# Designing an antibody Fv against a TfoX N-terminal domain protein

The target is a TfoX N-terminal domain-containing protein from Rhodobacterales.

Target sequence: MRTQADIRAILERLAEAEPDLTVKGKKTPYLAVNGNMFAFIDPEAALCLRFAEADRAALAAQFGVGPVMQYGAVMRGYVALPSAVISDDARLTELFARCVDRARALKPKPTER

Starting antibody Fv: VH: QVQLVQSGAEVKKPGSSVKVSCKASGGTSSESLFSWVRQAPGQGLEWMGWIFMDYGMTNYAQKFQGRVIITADESSNTAYMELNSLKSEDTAVYYCAKELYDDDDDDDDDSEPKEIIWGQGTMVTVSS VL: DIVLTQTPLSLPVSLGDQASISCRSSQSVDDEGFHPSLHWYLQKPGQSPKLLIYKVSNRASGVPDRFSGSGSGTDFTLKISRVEAEDLGVYFCSQTTLFGEVTFGAGTKLELK

Here is the predicted structure of the unmutated complex.
């Protein structure tokens, strides 16, 4: 099974293919664009990506996975990618690009906290 | 309006069990999370656990591990909390609470308020 | 185990006063990229608790703007700018850990002098 460090390395590689993305975070590694988070790595080393809700629901059904939760709250729009998807570089790259495209279209947010 | 209606008060003997129900009405429940919290007379709030109804995922407070069972019936939109091996210290009002989430596709604005509603409470008295 | 310490435990006021209630966590609840899962509830006599403030500073639906929350790290504050009779009761803070475990403060009773 992949460790947090393994998933972080994958996320860093995916981010390198995009302009101005750098993995951030102290406790929880994440990506954001214009202050809008769209990716993070949970404590069980799941890569969680954010989609439009219709896409999220369809993808979660396709993967047979439940909701993404962090701090006891449902993380709206997120899907935890299963190991089979993490191992499929073409599929992973496609899903990541979709999340980036959605995130870049969002209204910029002020600096968090 | 979503409302939570809990089952009625119960009087129990030590060593027995209680099962409290919490029915959500007045709305569609998808990806529903129900929490159970209790309050002994004159005391503060104590979290017992939650269930994510659609998937049957549960999380229990360490204090209640092995004594509490939280279940749900999605078809009736009802959550249950069963507490076993009752002691007099379990005398309390038992509350359920539900987090409300938007089921539709969102606009991409994350600033929407979150809402949590609480049931009316169920008094459980444990006495000899 | 996280402990939430509320001060004061009893806060006598006159109507129209400003009130301030503190909630201190035994450990920092900060996680860059996430708002702390620190919430405030009011329980009026004979009633269930009701959510006032979620994630430190966001007012729940229907909560008047005289209520405000602030803080970071270990120190959090609920303020009421002008206390009204309907504000009397017990105030609880809560936090949720990364793993979804919830703890409450012991409560602060807001009562008339």
């Amino acid at each position: 099974m992949r460790t947090q460090a393994d998933i972080r390395a994958i996320l860093e590689r995916l981010a390198e293919a995009e302009p101005d993305l750098t993995v951030k975070g102290k406790k929880t590694p994440y990506l954001a664009v214009n202050g809008n988070m769209f990716a993070f790595i949970d404590p069980e080393a799941a890569l969680c990506l954010r989609f439009a809700e219709a896409d999220r629901a369809a993808l979660a059904a396709q993967f047979g996975v439940g909701p993404v939760m962090q701090y006891g709250a449902v993380m709206r729009g997120y899907v935890a990618l299963p190991s089979a998807v993490i191992s499929d570089d073409a599929r992973l790259t496609e899903l990541f690009a979709r999340c980036v495209d959605r995130a870049r279209a969002l209204k910029p947010k002020p600096t968090e906290r | 309006q979503v409302q939570l209606v809990q089952s009625g008060a119960e009087v129990k003997k030590p060593g027995s069990s209680v099962k409290v129900s919490c029915k959500a009405s007045g709305g569609t429940s998808s990806e529903s999370l129900f929490s159970w919290v209790r309050q002994a007379p004159g005391q503060g709030l104590e979290w017992m656990g939650w269930i994510f109804m659609d998937y049957g995922m549960t999380n229990y407070a360490q204090k209640f591990q092995g004594r509490v069972i939280i279940t749900a019936d999605e078809s009736s939109n009802t959550a249950y909390m069963e507490l076993n091996s009752l002691k007099s210290e379990d005398t309390a009002v038992y509350y359920c609470a539900k987090e409300l989430y938007d089921d539709d596709d969102d606009d991409d604005d994350d600033s929407e308020p979150k809402e949590i509603i609480w049931g009316q409470g169920t008094m459980v008295t444990v006495s000899s | 185990d996280i402990v939430l310490t509320q001060t004061p435990l009893s806060l006598p006021v006159s109507l129209g006063d400003q009130a301030s209630i503190s909630c201190r966590s035994s450990q920092s609840v900060d996680d860059e990229g996430f708002h702390p899962s620190l919430h405030w509830y009011l329980q009026k006599p004979g009633q269930s608790p009701k959510l006032l403030i979620y994630k430190v500073s966001n007012r729940a639906s229907g909560v008047p703007d005289r209520f405000s929350g602030s803080g970071s790290g270990t120190d959090f504050t609920l303020k009421i700018s002008r206390v009204e009779a309907e504000d009397l009761g017990v105030y609880f803070c809560s936090q949720t850990t990364l793993f979804g475990e919830v703890t409450f403060g012991a409560g602060t009773k807001l009562e008339l002098k």

The site consists mostly of loops, including the target's Gly25–Thr28 and Val65–Arg76 stretches, with strand residues such as Tyr30 and Met37. Numbering runs sequentially along each chain, without an antibody numbering scheme. All structures and effects on binding are computed rather than measured.

## Trial 1: light-chain Gly100Asn

Q: In the model, does light-chain Gly100Asn tighten or loosen the complex?

A: It tightens the modelled complex. In CDR-L3, glycine only grazes target Tyr71 and Gly72. Asparagine hydrogen-bonds to their backbone and packs against target Met69, so its amide probably helps secure this loop. Heavy-chain Asp109 and Ser111 also gain polar contacts, while light-chain Leu98 loses its backbone bond to Tyr71. This variant becomes the current lead.

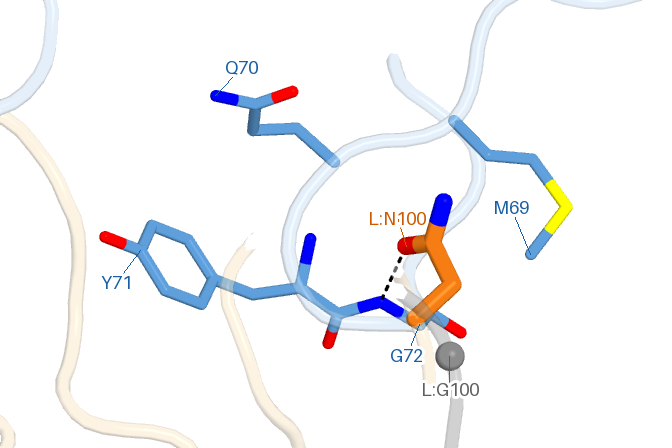
Light-chain Gly100Asn, old side chain gray and new orange, with target Met69, Tyr71 and Gly72 in blue. Here and below, any dashes link polar atoms that lie close in one sampled model; the discussion ignores those that don't recur across predictions.

## Trial 2: heavy-chain Leu33Val

Q: How does heavy-chain Leu33Val affect the predicted bound state?

A: The predicted bound state is essentially unaltered. In CDR-H1, valine rests against target Met69, which leucine only brushes. Either hydrophobic residue seems adequate, and leucine stays.

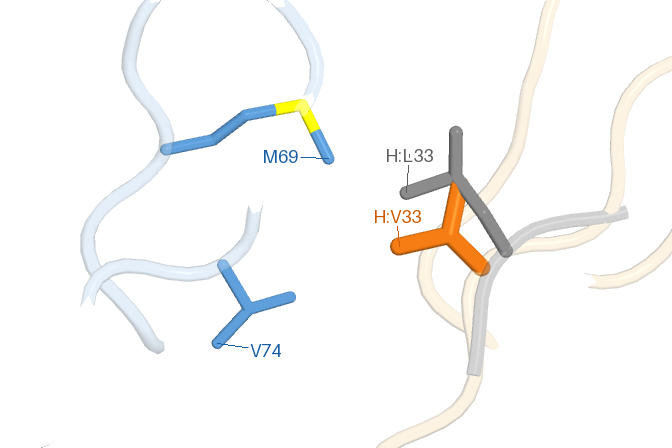
Heavy-chain Leu33Val near target Met69 and Val74.

## Trial 3: heavy-chain Pro113Asn

Q: What is the expected effect of heavy-chain Pro113Asn on binding?

A: Little effect is expected. Neither residue steadily contacts the target from this CDR-H3 position. Heavy-chain Ser111 loses its backbone bond to target Val74, apparently at little cost. Proline stays.

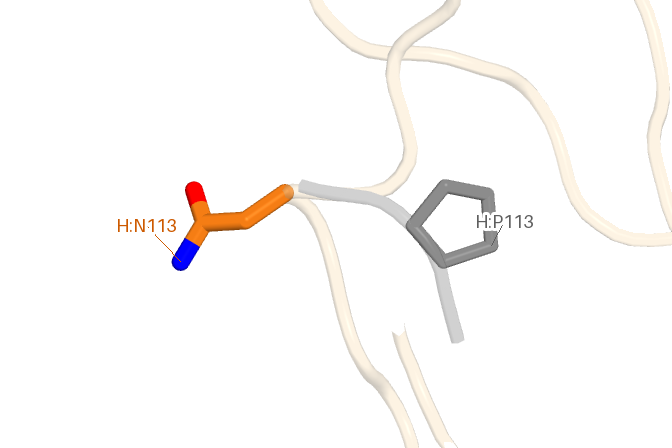
Heavy-chain Pro113Asn, with the old binder laid onto the new pose and no target residue close enough to draw.

## Trial 4: light-chain Glu32Asp

Q: Does light-chain Glu32Asp reduce the binder's predicted hold?

A: Yes, the predicted hold is greatly reduced. In CDR-L1, glutamate packs against and hydrogen-bonds to target Tyr30. With aspartate, the model finds no reliable binding arrangement. The charge is the same, so the shorter reach may be responsible. Glutamate stays.

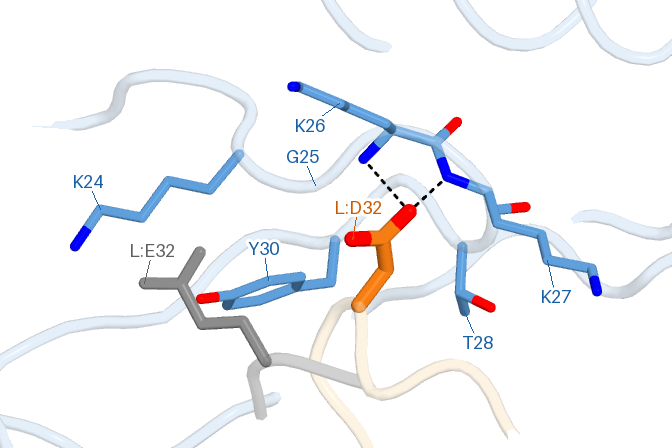
Light-chain Glu32Asp near target Gly25, Lys27 and Tyr30.

## Trial 5: light-chain Glu32Met

Q: Is light-chain Glu32Met bad news for predicted binding?

A: Yes, the prediction is much worse. Methionine lies against target Thr28, Tyr30, Met37 and Tyr71 but lacks glutamate's hydrogen bond. Light-chain Phe34 also loses its packing on target Thr28, Phe40 and Gln70. Together with aspartate, this suggests the position needs both length and a polar tip. The current lead stands.

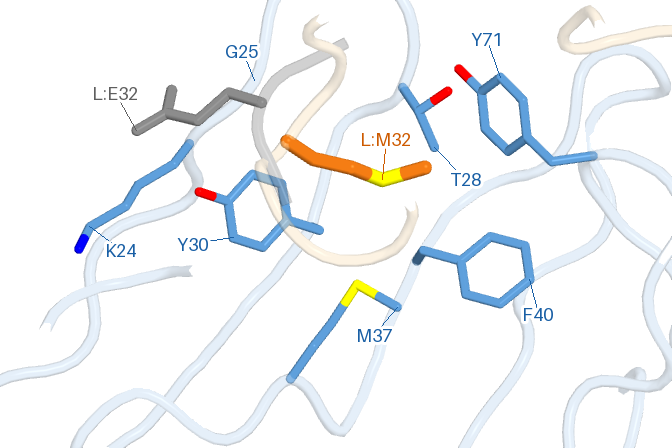
Light-chain Glu32Met among target Thr28, Tyr30, Met37 and Tyr71.

## Trial 6: heavy-chain Asp109Ala and Ser111Asn, light-chain Asp31Ser

Q: Does combining heavy-chain Asp109Ala and Ser111Asn with light-chain Asp31Ser enhance predicted affinity over the current lead?

A: No, predicted affinity is sharply diminished. In the current lead, Asp109 forms salt bridges with target Lys109 and Arg113, Ser111 bonds to target Val74, and Asp31 bonds to target Lys27, Thr28 and Tyr71. The variant has no dependable pose. Removing the carboxylates plausibly hurts, but no single replacement can be blamed, and none is kept.

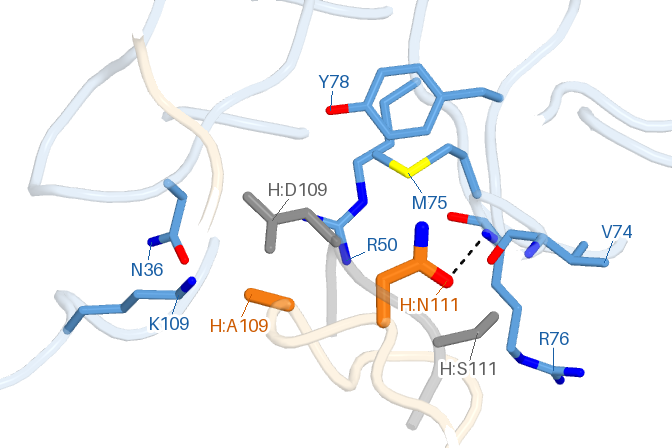
Heavy-chain Asp109Ala and Ser111Asn near target Arg50, Val74 and Lys109.

## Trial 7: light-chain Asp30Ile

Q: Does light-chain Asp30Ile tighten or loosen the modelled complex?

A: Neither; the modelled complex is about as tight. This CDR-L1 residue bonds to target Lys27 through its own backbone, and isoleucine does likewise, which probably explains the tolerance. Aspartate stays.

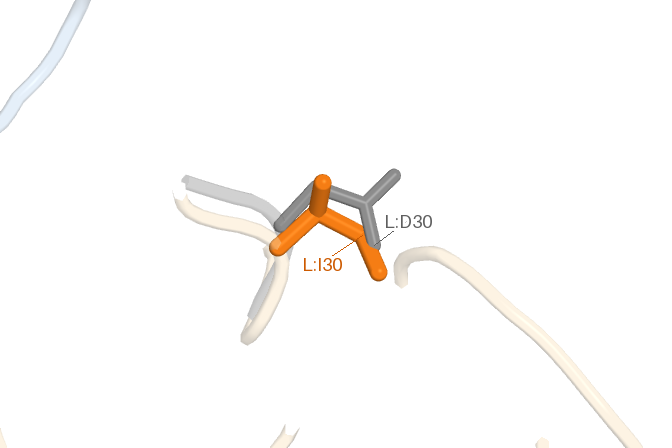
Light-chain Asp30Ile, with no target residue close enough to draw.

## Trial 8: light-chain Thr97Gly

Q: What does light-chain Thr97Gly do to the computed bound state?

A: The computed bound state is strongly destabilised. Threonine only skims target Tyr71, yet the glycine variant cannot be placed with confidence. The contacts do not explain this, though glycine may make CDR-L3 too flexible. Threonine stays.

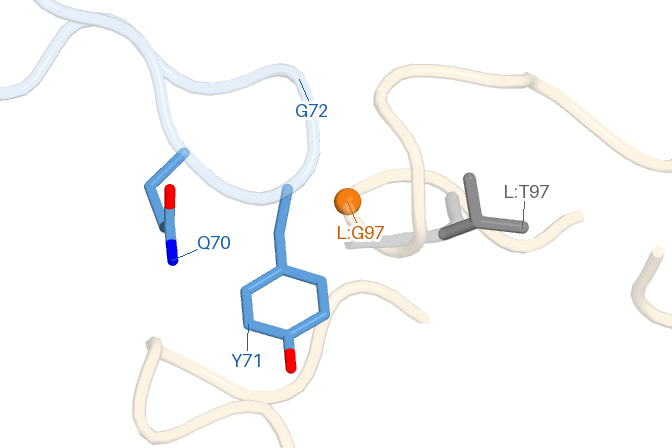
Light-chain Thr97Gly, laid onto the earlier design's pose, near target Gln70, Tyr71 and Gly72.

## Trial 9: light-chain Gly33Tyr

Q: What effect is light-chain Gly33Tyr expected to have?

A: It is expected to enhance binding. In CDR-L1, glycine scarcely reaches target Tyr30, Met37 and Arg113. Tyrosine packs against Tyr30 and Met37 and hydrogen-bonds to the Met37 backbone, so its ring probably covers an underused hydrophobic surface. Light-chain Glu32 gains a bond to target Gly25, and heavy-chain Asp107 gains polar contacts with target Arg50 and Arg102. This becomes the current lead.

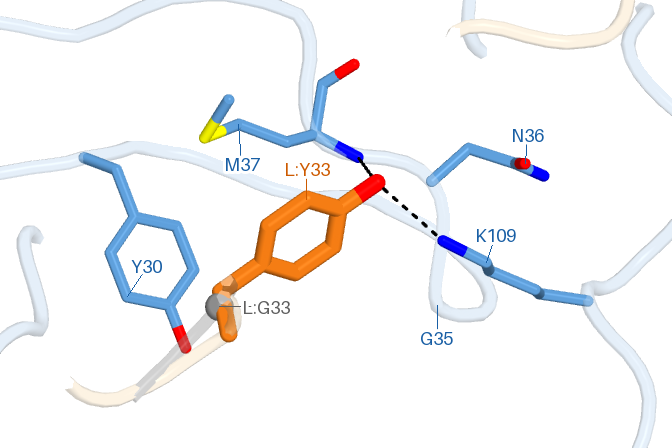
Light-chain Gly33Tyr beside target Tyr30, Asn36 and Met37.

## Trial 10: light-chain Leu98Lys

Q: Does light-chain Leu98Lys weaken the modelled hold on the target?

A: No, the modelled hold is largely unaffected. In CDR-L3, leucine packs against target Lys27, Pro43 and Tyr71, and lysine keeps Pro43 and Tyr71, presumably through its hydrocarbon stem. Light-chain Glu32 loses its bond to target Tyr30, so that bond alone seems not to explain glutamate's value. Leucine stays.

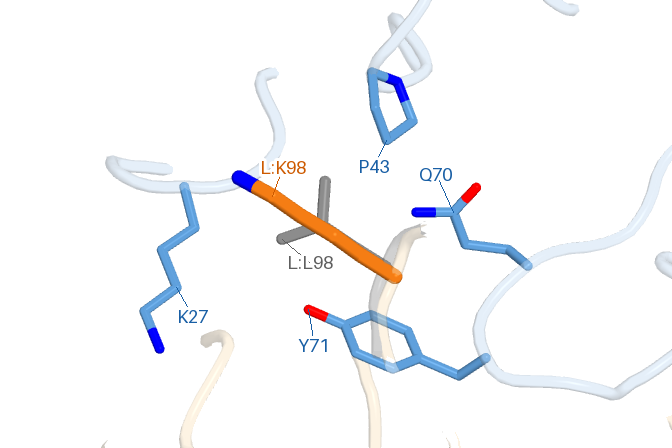
Light-chain Leu98Lys near target Lys27, Pro43 and Tyr71.

## Trial 11: light-chain Leu98Pro

Q: Is light-chain Leu98Pro bad news in the model?

A: Yes, it is very bad news for predicted binding. Leucine's packing on target Lys27, Pro43 and Tyr71 gives way to an uncertain pose. Since lysine is tolerated, proline's constrained backbone or short reach is the likely problem. The current lead stands.

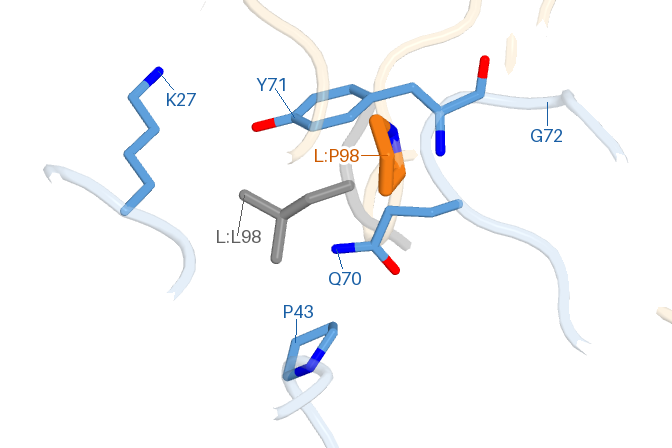
Light-chain Leu98Pro, laid onto the earlier design's pose, near target Lys27, Pro43 and Tyr71.

## Trial 12: heavy-chain Asp54Gly, light-chain Thr97Asp and Leu98Gln

Q: Does heavy-chain Asp54Gly with light-chain Thr97Asp and Leu98Gln show enhanced predicted affinity?

A: Yes, predicted affinity is enhanced. Position 54 in CDR-H2 makes no lasting target contact before or after. Asp97 grazes target Tyr71 as threonine does, and Gln98 keeps the packing on target Pro43 and Tyr71 while leaving Lys27. These contacts do not explain the gain, and no replacement can be credited alone. All three enter the current lead.

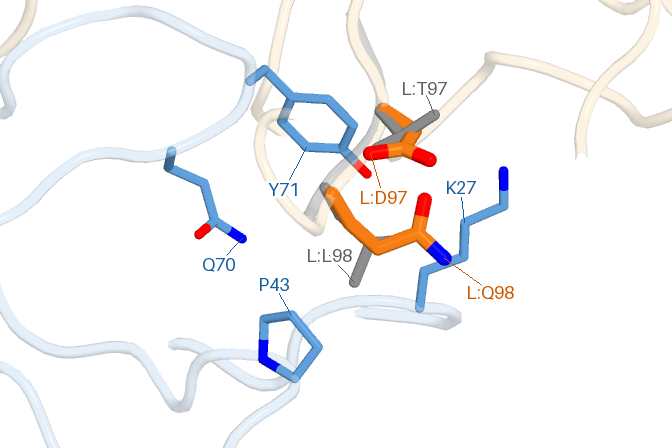
Light-chain Leu98Gln and Thr97Asp near target Pro43, Gln70 and Tyr71.

## Trial 13: light-chain Ser37Leu

Q: Does light-chain Ser37Leu tighten or loosen the predicted complex?

A: It loosens the predicted complex. In CDR-L1, serine packs against target Tyr71 and hydrogen-bonds to its backbone. Leucine touches target Tyr71 and Gly72 but has no hydroxyl, and the added packing apparently cannot make up for the bond. Serine stays.

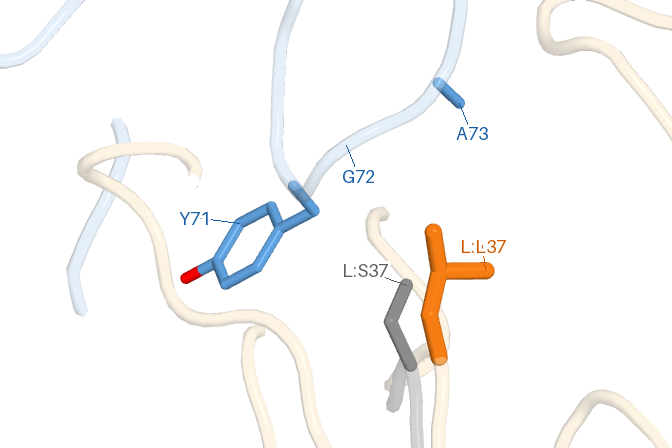
Light-chain Ser37Leu beside target Tyr71, Gly72 and Ala73.

## Trial 14: light-chain Ser28Tyr, Tyr33Ile and Thr96Ser

Q: How do light-chain Ser28Tyr, Tyr33Ile and Thr96Ser together affect the modelled bound state?

A: The modelled bound state is destabilised. Tyr28 loses serine's backbone bond to target Lys27, and light-chain Asp30 and Asp31 also lose contacts there. Ile33 still packs against target Tyr30 and Met37, while Ser96 keeps target Tyr71 but loses Gly72. A poorer grip on Lys27 may contribute, but the replacements cannot be separated. None is kept.

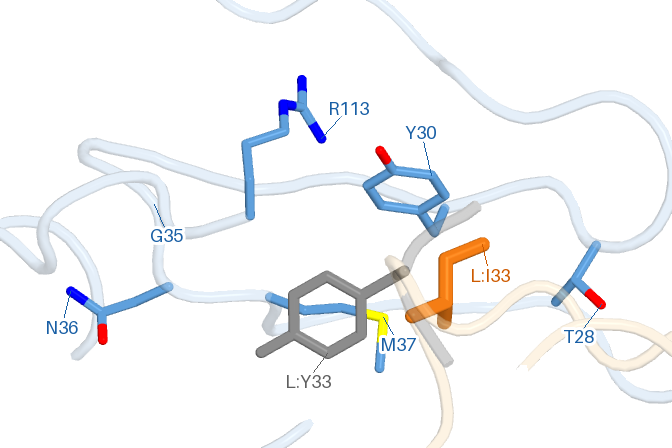
Light-chain Tyr33Ile near target Tyr30, Asn36 and Met37.

## Trial 15: light-chain Val29Ala

Q: How is light-chain Val29Ala expected to change binding?

A: No appreciable change is expected. Both side chains only brush target Lys27 from CDR-L1. Light-chain Asp30 trades its backbone bond to Lys27 for packing there and bonds to target Thr28, seemingly an even exchange. Valine stays.

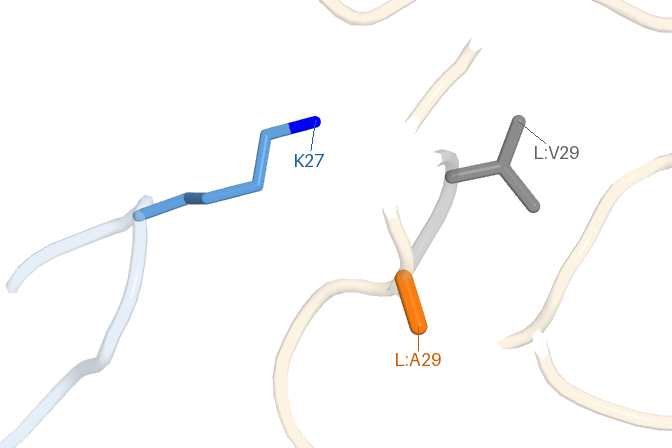
Light-chain Val29Ala near target Lys27.

## Trial 16: light-chain Gln98Pro

Q: Does light-chain Gln98Pro reduce the computed hold on the target?

A: Yes, the computed hold is much reduced. Proline keeps contact with target Tyr71 and gains a backbone bond to target Gln70, but loses target Pro43. Light-chain Asp31 also loses its bond and packing with Tyr71. As in trial 11, proline may distort CDR-L3. Glutamine stays.

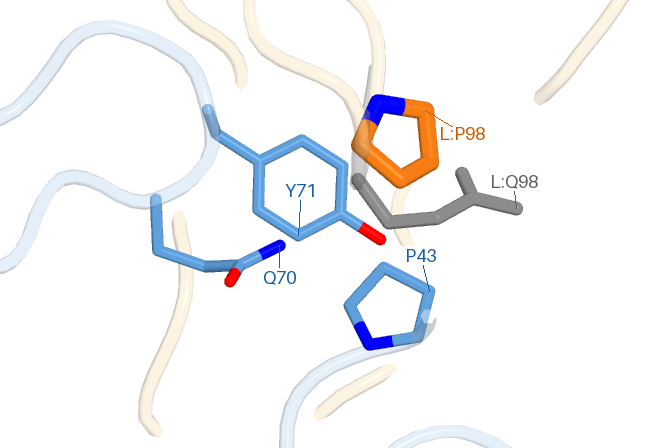
Light-chain Gln98Pro near target Pro43, Gln70 and Tyr71.

## The final design

The best design comes from trial 12 and carries heavy-chain Asp54Gly with light-chain Gly33Tyr, Thr97Asp, Leu98Gln and Gly100Asn. It is predicted to bind far better than the start, with a confidently modelled interface.

Final sequence: VH: QVQLVQSGAEVKKPGSSVKVSCKASGGTSSESLFSWVRQAPGQGLEWMGWIFMGYGMTNYAQKFQGRVIITADESSNTAYMELNSLKSEDTAVYYCAKELYDDDDDDDDDSEPKEIIWGQGTMVTVSS VL: DIVLTQTPLSLPVSLGDQASISCRSSQSVDDEYFHPSLHWYLQKPGQSPKLLIYKVSNRASGVPDRFSGSGSGTDFTLKISRVEAEDLGVYFCSQTDQFNEVTFGAGTKLELK

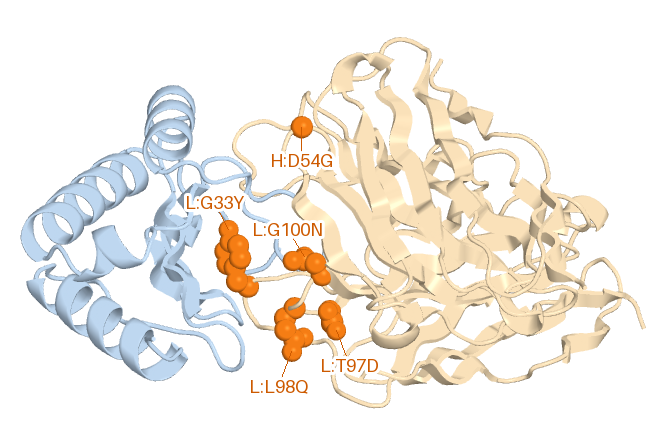
The final complex, target pale blue and binder pale orange, with side chains that differ from the start as orange spheres.

## What this target wants

The predictions favor a light chain that surrounds target Tyr71. Asn100 and Ser37 offer compact polar groups to that loop's backbone, Asp31 bonds to target Tyr71 and Thr28, and Phe34 adds aromatic packing. Light-chain position 32 favors glutamate's length and polar tip, and position 33 favors tyrosine over glycine against target Tyr30 and Met37. Position 98 accepts leucine, lysine or glutamine against target Pro43 and Tyr71.

On the heavy chain, Trp50, Phe52, Tyr55 and Met57 cover the surface around target Pro67 and Met69, while CDR-H3 aspartates pair with target Lys109 and Arg113. No trial isolates these contributions.

In the light chain, the predictions argue against proline at 98, glycine at 97, leucine at 37, and aspartate or methionine at 32. Extra packing appears a poor trade for a well-placed polar group.